Engineer: A tryptophan sits on a strand at one edge of this site, which also takes in a neighbouring helix. The target is an archaeal winged helix-turn-helix domain-containing protein, and the binder is a nanobody.

Target sequence: MAEELKDRILKFLEDKRGQKFNIRAISKELGISYATCLKWVEVLIAENKIKVEDYGNIKLVWVEENERPSGEN

Starting nanobody: QVQLVESGGGLVQPGGSLRLSCAASRSISGFILMGWYRQAPGKERESVASHFRSGFTYYADSVKGRFTISRDNAKNTVYLQMNSLKPEDTAVYYCTTVLRRGNERSWGQGTQVTVSS

This is the structural model for those sequences.
Amino acid sequence: MAEELKDRILKFLEDKRGQKFNIRAISKELGISYATCLKWVEVLIAENKIKVEDYGNIKLVWVEENERPSGEN
Amino acid sequence: QVQLVESGGGLVQPGGSLRLSCAASRSISGFILMGWYRQAPGKERESVASHFRSGFTYYADSVKGRFTISRDNAKNTVYLQMNSLKPEDTAVYYCTTVLRRGNERSWGQGTQVTVSS
Repeated sequence: MAEELKDRILKFLEDKRGQKFNIRAISKELGISYATCLKWVEVLIAENKIKVEDYGNIKLVWVEENERPSGEN
Repeated sequence: QVQLVESGGGLVQPGGSLRLSCAASRSISGFILMGWYRQAPGKERESVASHFRSGFTYYADSVKGRFTISRDNAKNTVYLQMNSLKPEDTAVYYCTTVLRRGNERSWGQGTQVTVSS
């Protein structure tokens, strides 16, 4: 299902916290089309679940590592 | 440095409409996205709608079909048309952007929307 792909993308990035990936790398790793991957990556950006940097014709996304002692748990 | 100024909030009855505006101090063609979040008392801030440079538009499930995001590049402004408003839409609405360069999300100061009979 469509939301399952969003969760797979997020989990992939969470398993690789701090590592930056372009859209093509993620799409290849998960076996999905570039267009589908980009769509769900943009949803995750809109939801503020992942970070993004745009360097012209390349877009890098990642999940931030420990930014501050969360205090939680 | 980006300044975002929201306007258009207010008090409205259930079923009513409001149009929010967010004017940016820089050309909005240089953003990855502009959009809207909201925060109700005692709740986490949540994404409402975003308009991406790619042309993609995002809407939270709770507002799909009722809210429409649009932009006017000449005025450096993004709009949120909110129709069929419900009490659950009551919140402070924040304009937000993500710049293409650097991982920098900027926020406006917010505008109050209150839906109440």

How do the two meet?

Analyst: Every structure and outcome here is computed, not measured. Numbering runs sequentially along each chain. The binder's CDR2 lies against the target helix around E42 and A46, CDR1 and CDR3 reach the strand around target D54, and framework residues Y37 and S47 hydrogen-bond to the backbone at the helix's end. Each round mutates the template, meaning the best binder so far.

Engineer: Does N103→G, in CDR3, bring stronger predicted binding than the starting design?

Analyst: Yes, and it becomes the template. The asparagine rests against target E53 and W62, whereas glycine only grazes V52 and E53. Binder G102 gains a backbone hydrogen bond to E53, so the added flexibility may let the loop settle against the strand.

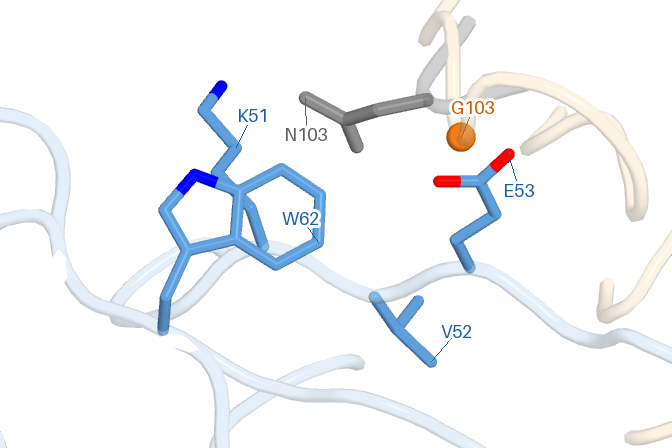
N103→G beside target V52, E53 and W62, with the old side chain gray, the new one orange and target residues blue. Each close-up shows one of several predicted models, with close polar atoms joined by dashes; the discussion ignores those that don't recur across predictions.

Engineer: Weaker or stronger with S54→T, in CDR2?

Analyst: Neither, by prediction, so the template stays. Both hydroxyls hydrogen-bond to target E42. The bond from binder G102 to target E53 disappears at no evident cost.

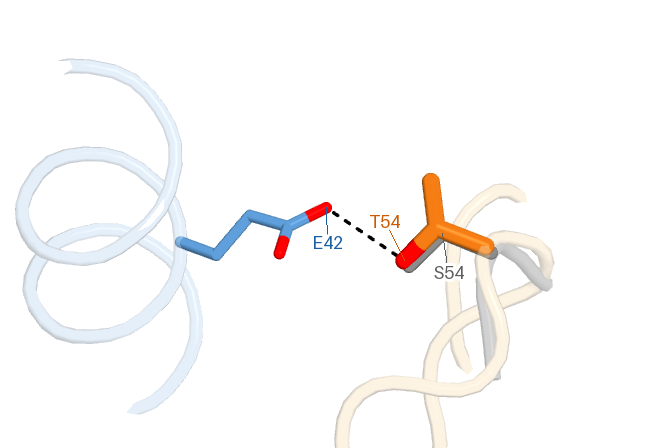
S54→T beside target E42.

Engineer: Sort R101→Q, in CDR3: stronger, weaker or no change?

Analyst: No real change is predicted, and it isn't kept. Arginine lies against target Y55, while glutamine just brushes D54. The Y55 contact appears dispensable.

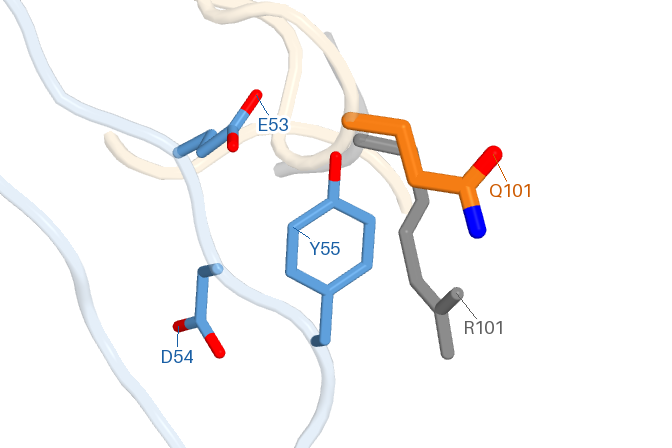
R101→Q near target D54 and Y55.

Engineer: Is binding lost with Y58→R in CDR2 plus R101→I?

Analyst: Yes, predicted binding falls sharply, with no reliable pose. In the template, Y58 covers target V43, A46 and E47 and hydrogen-bonds to E47, while R101 meets Y55. Losing the ring may matter, but the two mutations can't be separated.

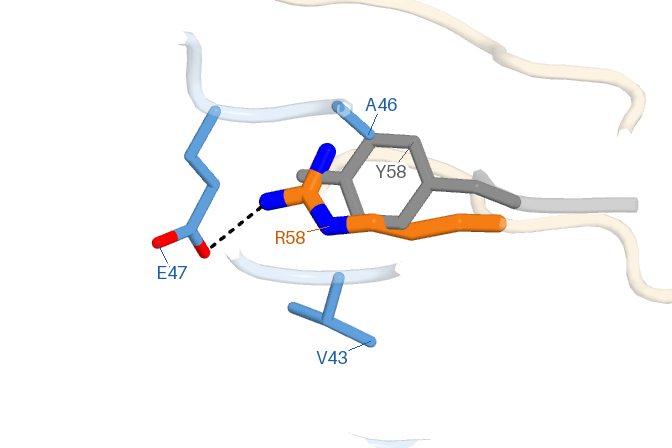
Y58→R near target V43, A46 and E47.

Engineer: Do F52→H and F56→L, both in CDR2, strengthen binding?

Analyst: No, predicted binding is far weaker, and the binder can't be placed with confidence. The template's F52 sits on target E42, I45 and A46, and its F56 on E42 and V43. A more polar ring and a smaller aliphatic group plausibly cover this helix face poorly, though either could be responsible.

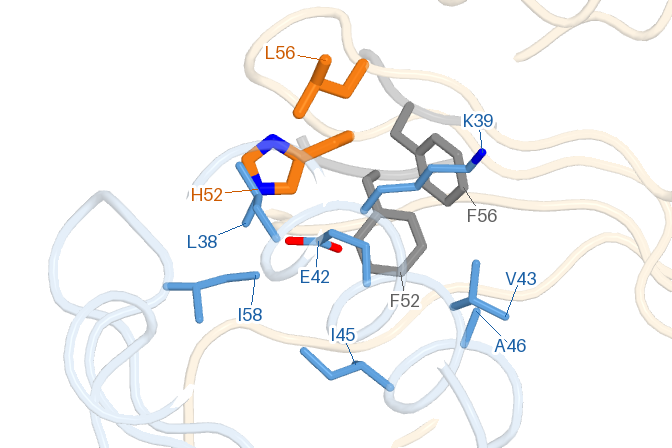
F52→H and F56→L near target E42, V43, I45 and A46.

Engineer: Weaker or stronger with R105→N, in CDR3?

Analyst: Weaker, as modelled. Arginine hydrogen-bonds to the backbone of target I45 and to N48, against which it also packs. Asparagine seems too short, hardly reaching N48. The bond from binder G102 to target E53 goes too.

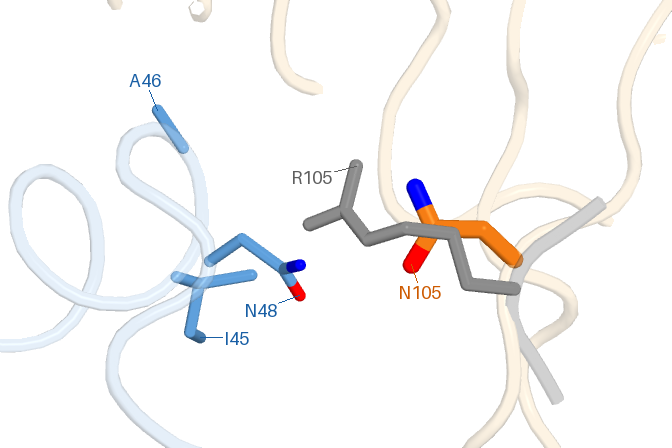
R105→N near target I45, A46 and N48.

Engineer: Which bin takes R100→S with G103→I, both in CDR3: stronger, weaker or unchanged?

Analyst: Weaker in the prediction. Serine keeps the backbone-to-backbone hydrogen bond with target D54 but loses arginine's packing and salt bridge there, although binder R53 now pairs with D54. Isoleucine lies on target E53 and W62, where glycine makes little contact. Either mutation could carry the cost.

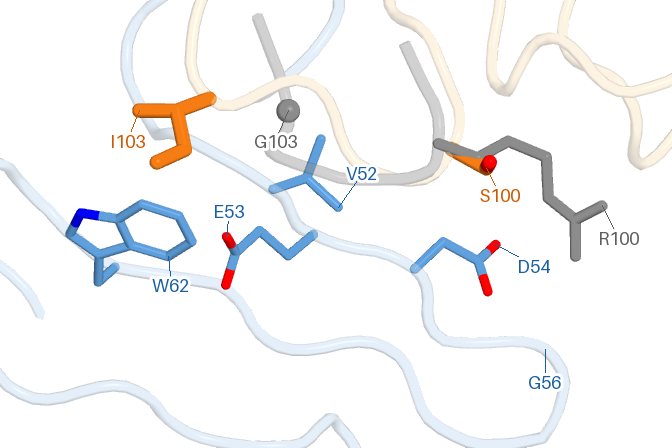
R100→S and G103→I near target E53, D54 and W62.

Engineer: Is binding lost with G103→F alone?

Analyst: Yes, predicted binding declines. The ring packs against target E53 and W62, and binder G102 loses its bond to E53. Asparagine, isoleucine and phenylalanine all reach W62, and all appear in designs that trail the glycine version. Loop freedom may matter more than that contact.

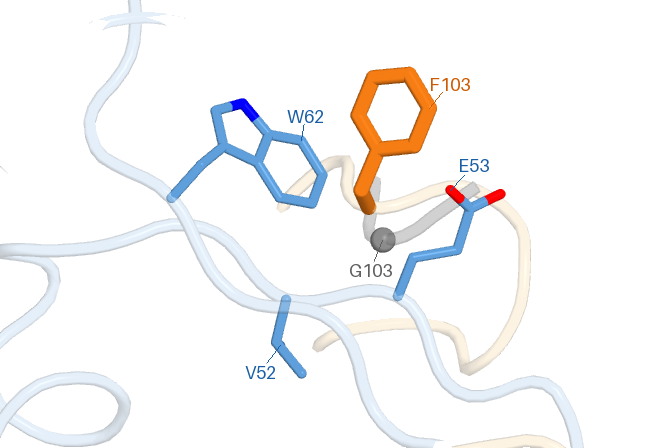
G103→F beside target E53 and W62.

Engineer: Does S50→Y in CDR2, with R101→L, give stronger binding?

Analyst: No, it is predicted to be much weaker, without a trustworthy pose. The template's S50 skims target A46, and its R101 meets Y55. Since position 101 tolerates glutamine, I suspect tyrosine crowds the helix, but neither mutation is isolated.

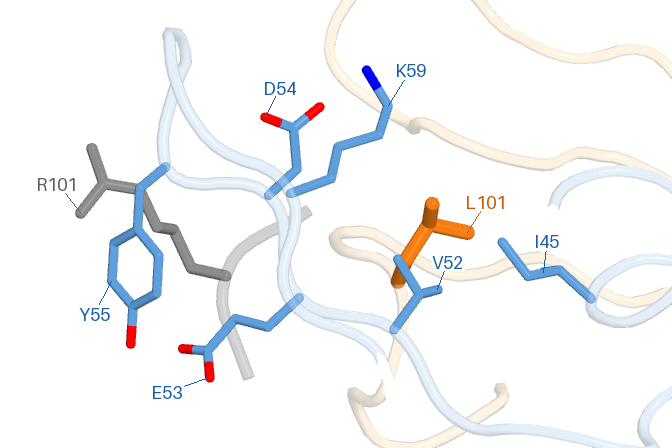
R101→L near target D54 and Y55, with the variant laid onto the template's pose.

Engineer: Weaker or stronger with Y58→K?

Analyst: Far weaker by prediction, and the pose is uncertain. This isolates position 58. Lysine could in principle pair with target E47, but like arginine it lacks tyrosine's flat surface for covering V43 and A46, which is probably what counts.

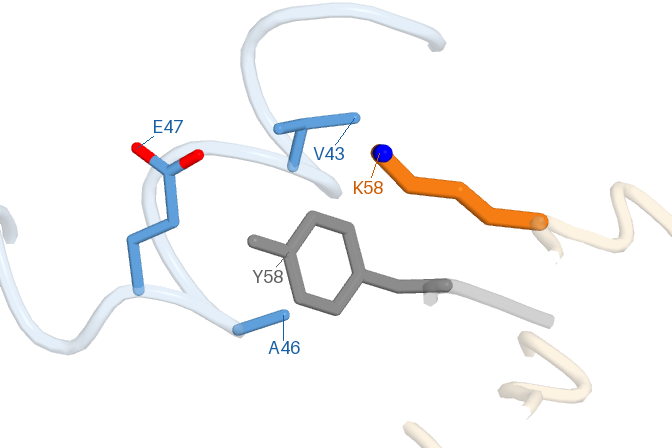
Y58→K near target V43, A46 and E47.

Engineer: Sort L33→A, in CDR1: stronger, weaker or no change?

Analyst: A stronger predicted binder, and the new template. Leucine only brushes target I45 and A46, and alanine makes no consistent contact. The contacts don't explain the gain, though removing bulk may help neighbouring residues settle.

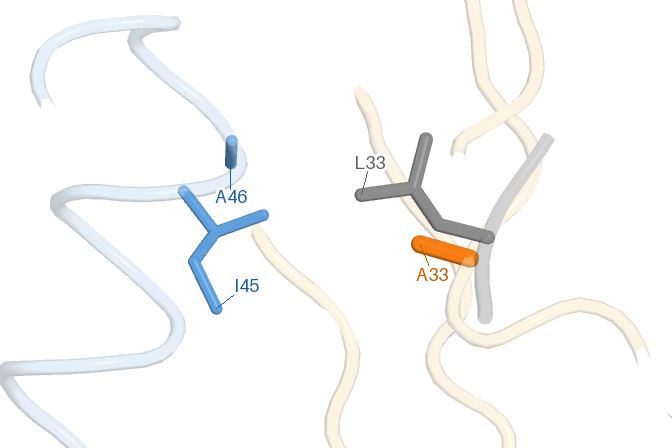
L33→A near target I45 and A46.

Engineer: Is binding lost with R105→L?

Analyst: Yes, modelled binding weakens. In this template, arginine hydrogen-bonds to target N48 and the backbone of I45 and A46. Leucine touches N48, but its side chain has no donor. Together with the asparagine result, this suggests the helix end needs both reach and hydrogen bonding.

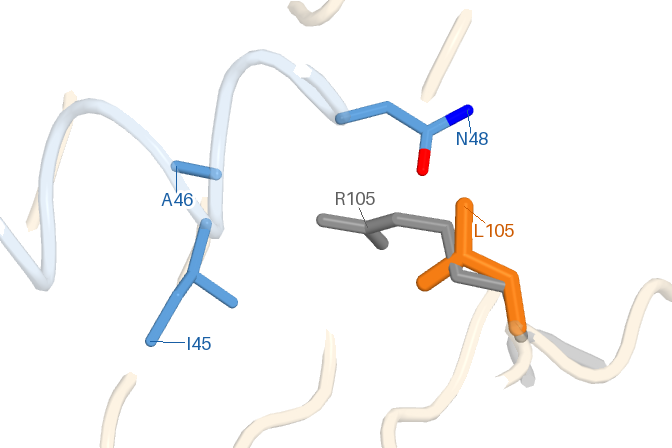
R105→L near target I45, A46 and N48.

Engineer: Does F52→L, with L99→K in CDR3, outdo the template?

Analyst: No, predicted binding drops steeply, and no dependable pose emerges. The mutations remove the ring lying on target E42, I45 and A46 and put a charge where leucine grazes target V52. Their shares of the loss are unknown.

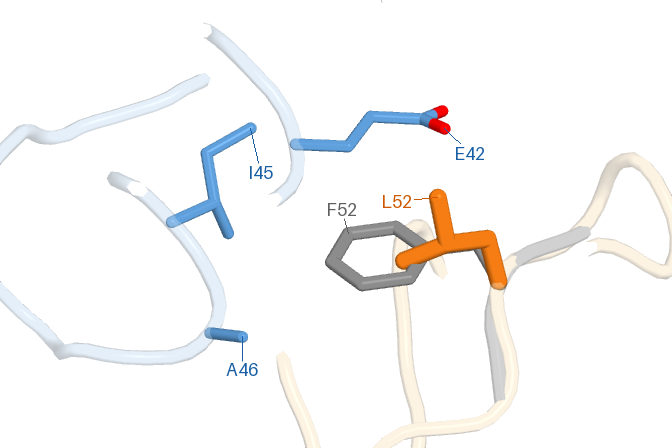
F52→L near target E42, I45 and A46, with the variant laid onto the template's pose.

Engineer: Weaker or stronger with F52→I and R101→I?

Analyst: Much weaker, as computed. The pose shifts, putting binder I52 on target K39, E42 and V43, away from I45 and A46, while I101 leaves Y55 and brushes D54. Binder I32, A33 and Y37 find new packing, but I32 leaves D54, and Y37 and S47 lose their bonds to the target's A46 backbone. The ring may help hold the binder in register, though this round alone can't establish that.

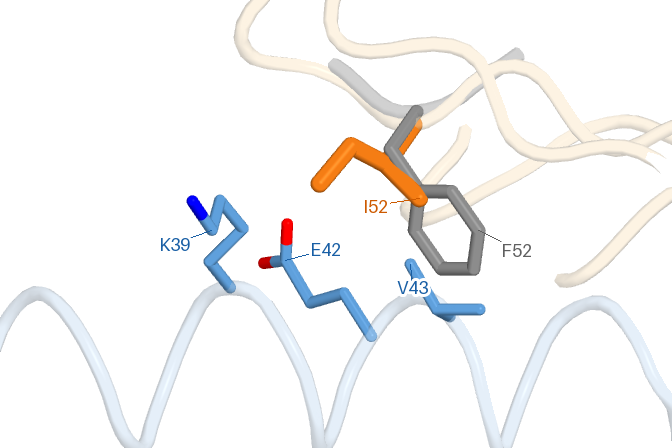
F52→I near target K39, E42 and V43, with the old binder laid onto the new pose.

Engineer: Which bin takes V98→Y, in CDR3: stronger, weaker or unchanged?

Analyst: About unchanged in the prediction, so valine stays. It packs on target I45. Tyrosine keeps that contact and adds packing on target V52 and a hydrogen bond to its backbone. The contacts don't show why this brings no gain.

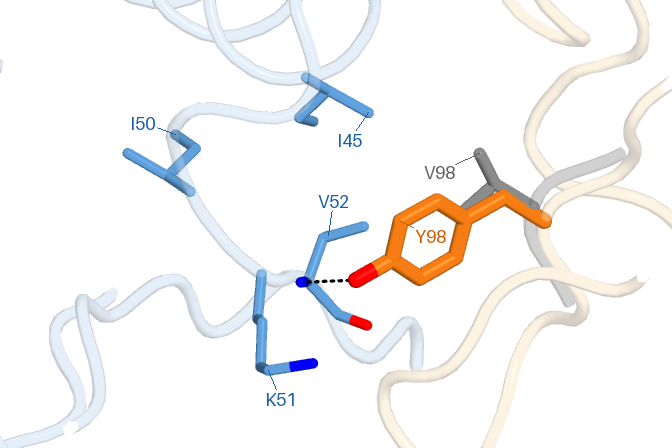
V98→Y beside target I45 and V52.

Engineer: Is binding lost with F52→M and F56→N?

Analyst: Yes, the predicted loss is large. Methionine holds target E42 and I45 but not A46. Asparagine hydrogen-bonds to E42, giving up the ring's packing on E42 and V43. Binder S50 now meets A46, while Y58 moves from A46 and E47 toward E42. The new polar contacts apparently can't replace the two rings.

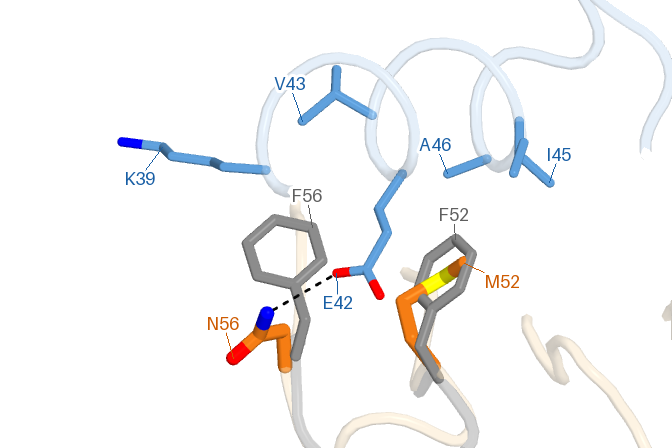
F52→M and F56→N near target E42, V43, I45 and A46.

Engineer: Does F52→Y with R101→I improve binding?

Analyst: No, it is modelled as far weaker, in a different pose. Binder Y52 lies on target E42 and V43 rather than I45 and A46, and I101 trades Y55 for V52 and D54. The hydroxyl may fit badly in phenylalanine's place, but I101 confounds that reading.

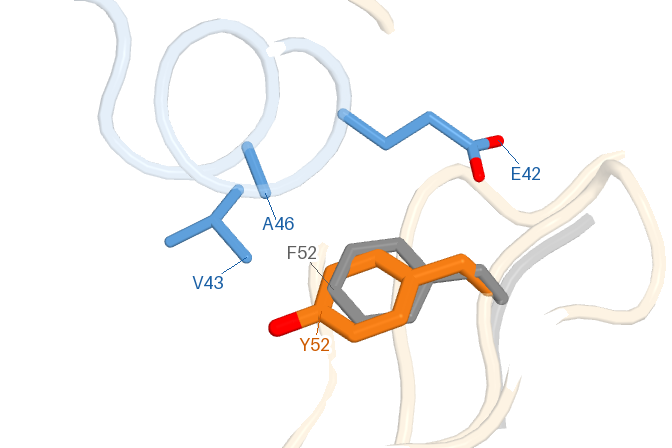
F52→Y near target E42, V43 and A46, with the old binder laid onto the new pose.

Engineer: Weaker or stronger with I32→Y in CDR1 plus S54→T?

Analyst: Stronger by prediction, and both enter the template. Tyrosine keeps isoleucine's packing on target V52 and D54, extends to K59 and E42, and hydrogen-bonds to E42, bridging strand and helix. Threonine keeps serine's bond to E42 and adds packing there, while binder Y58 stops packing on target E47. S54→T alone is neutral on an earlier template, so tyrosine is the likelier contributor, though it is never tried alone.

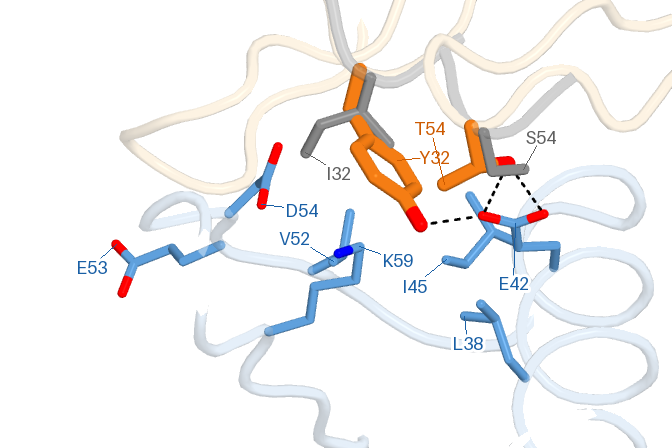
I32→Y and S54→T near target E42, V52, D54 and K59.

Engineer: Sort F52→V: stronger, weaker or no change?

Analyst: A far weaker predicted binder. Valine reaches target E42 but not I45 or A46, and binder T54 loses its bond and packing with E42. This isolates position 52, and suggests that phenylalanine both covers the helix and positions its CDR2 neighbours.

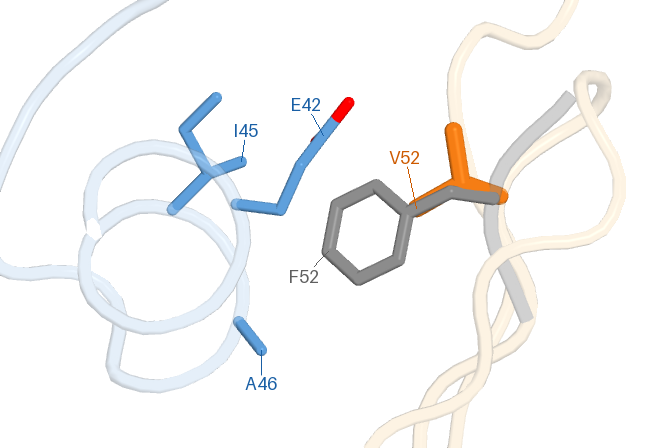
F52→V near target E42, I45 and A46.

Engineer: Which design comes out best?

Analyst: The one carrying I32→Y, L33→A, S54→T and N103→G. It is predicted to bind far better than the start, with a confidently modelled interface.

Final nanobody: QVQLVESGGGLVQPGGSLRLSCAASRSISGFYAMGWYRQAPGKERESVASHFRTGFTYYADSVKGRFTISRDNAKNTVYLQMNSLKPEDTAVYYCTTVLRRGGERSWGQGTQVTVSS

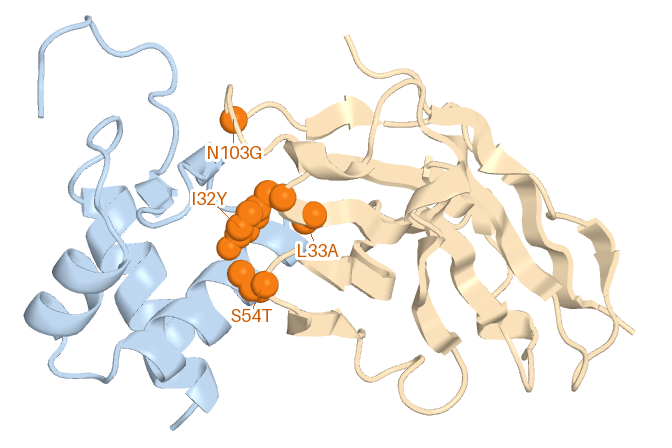
The final complex, with the target pale blue, the binder pale orange and side chains that differ from the start as orange spheres.

Engineer: What does this target want from a binder?

Analyst: The predictions favor aromatic cover for the target helix from K39 to A46: binder F52 and Y58, and probably F56, which changes only alongside F52. They favor hydroxyls from binder Y32 and T54 at target E42, and a long donor, R105, at the helix end, where framework Y37 and S47 also bond to the backbone. On the strand, target D54 forms salt bridges with binder R53 and R100 and a backbone bond with R100, though their individual worth is untested.

Binder positions 33 and 103 do best small, while 98 and 101 each tolerate a substitution. The predictions argue against replacing F52, putting a positive charge at 58, shortening R105, or adding bulk at 103 merely to reach target W62.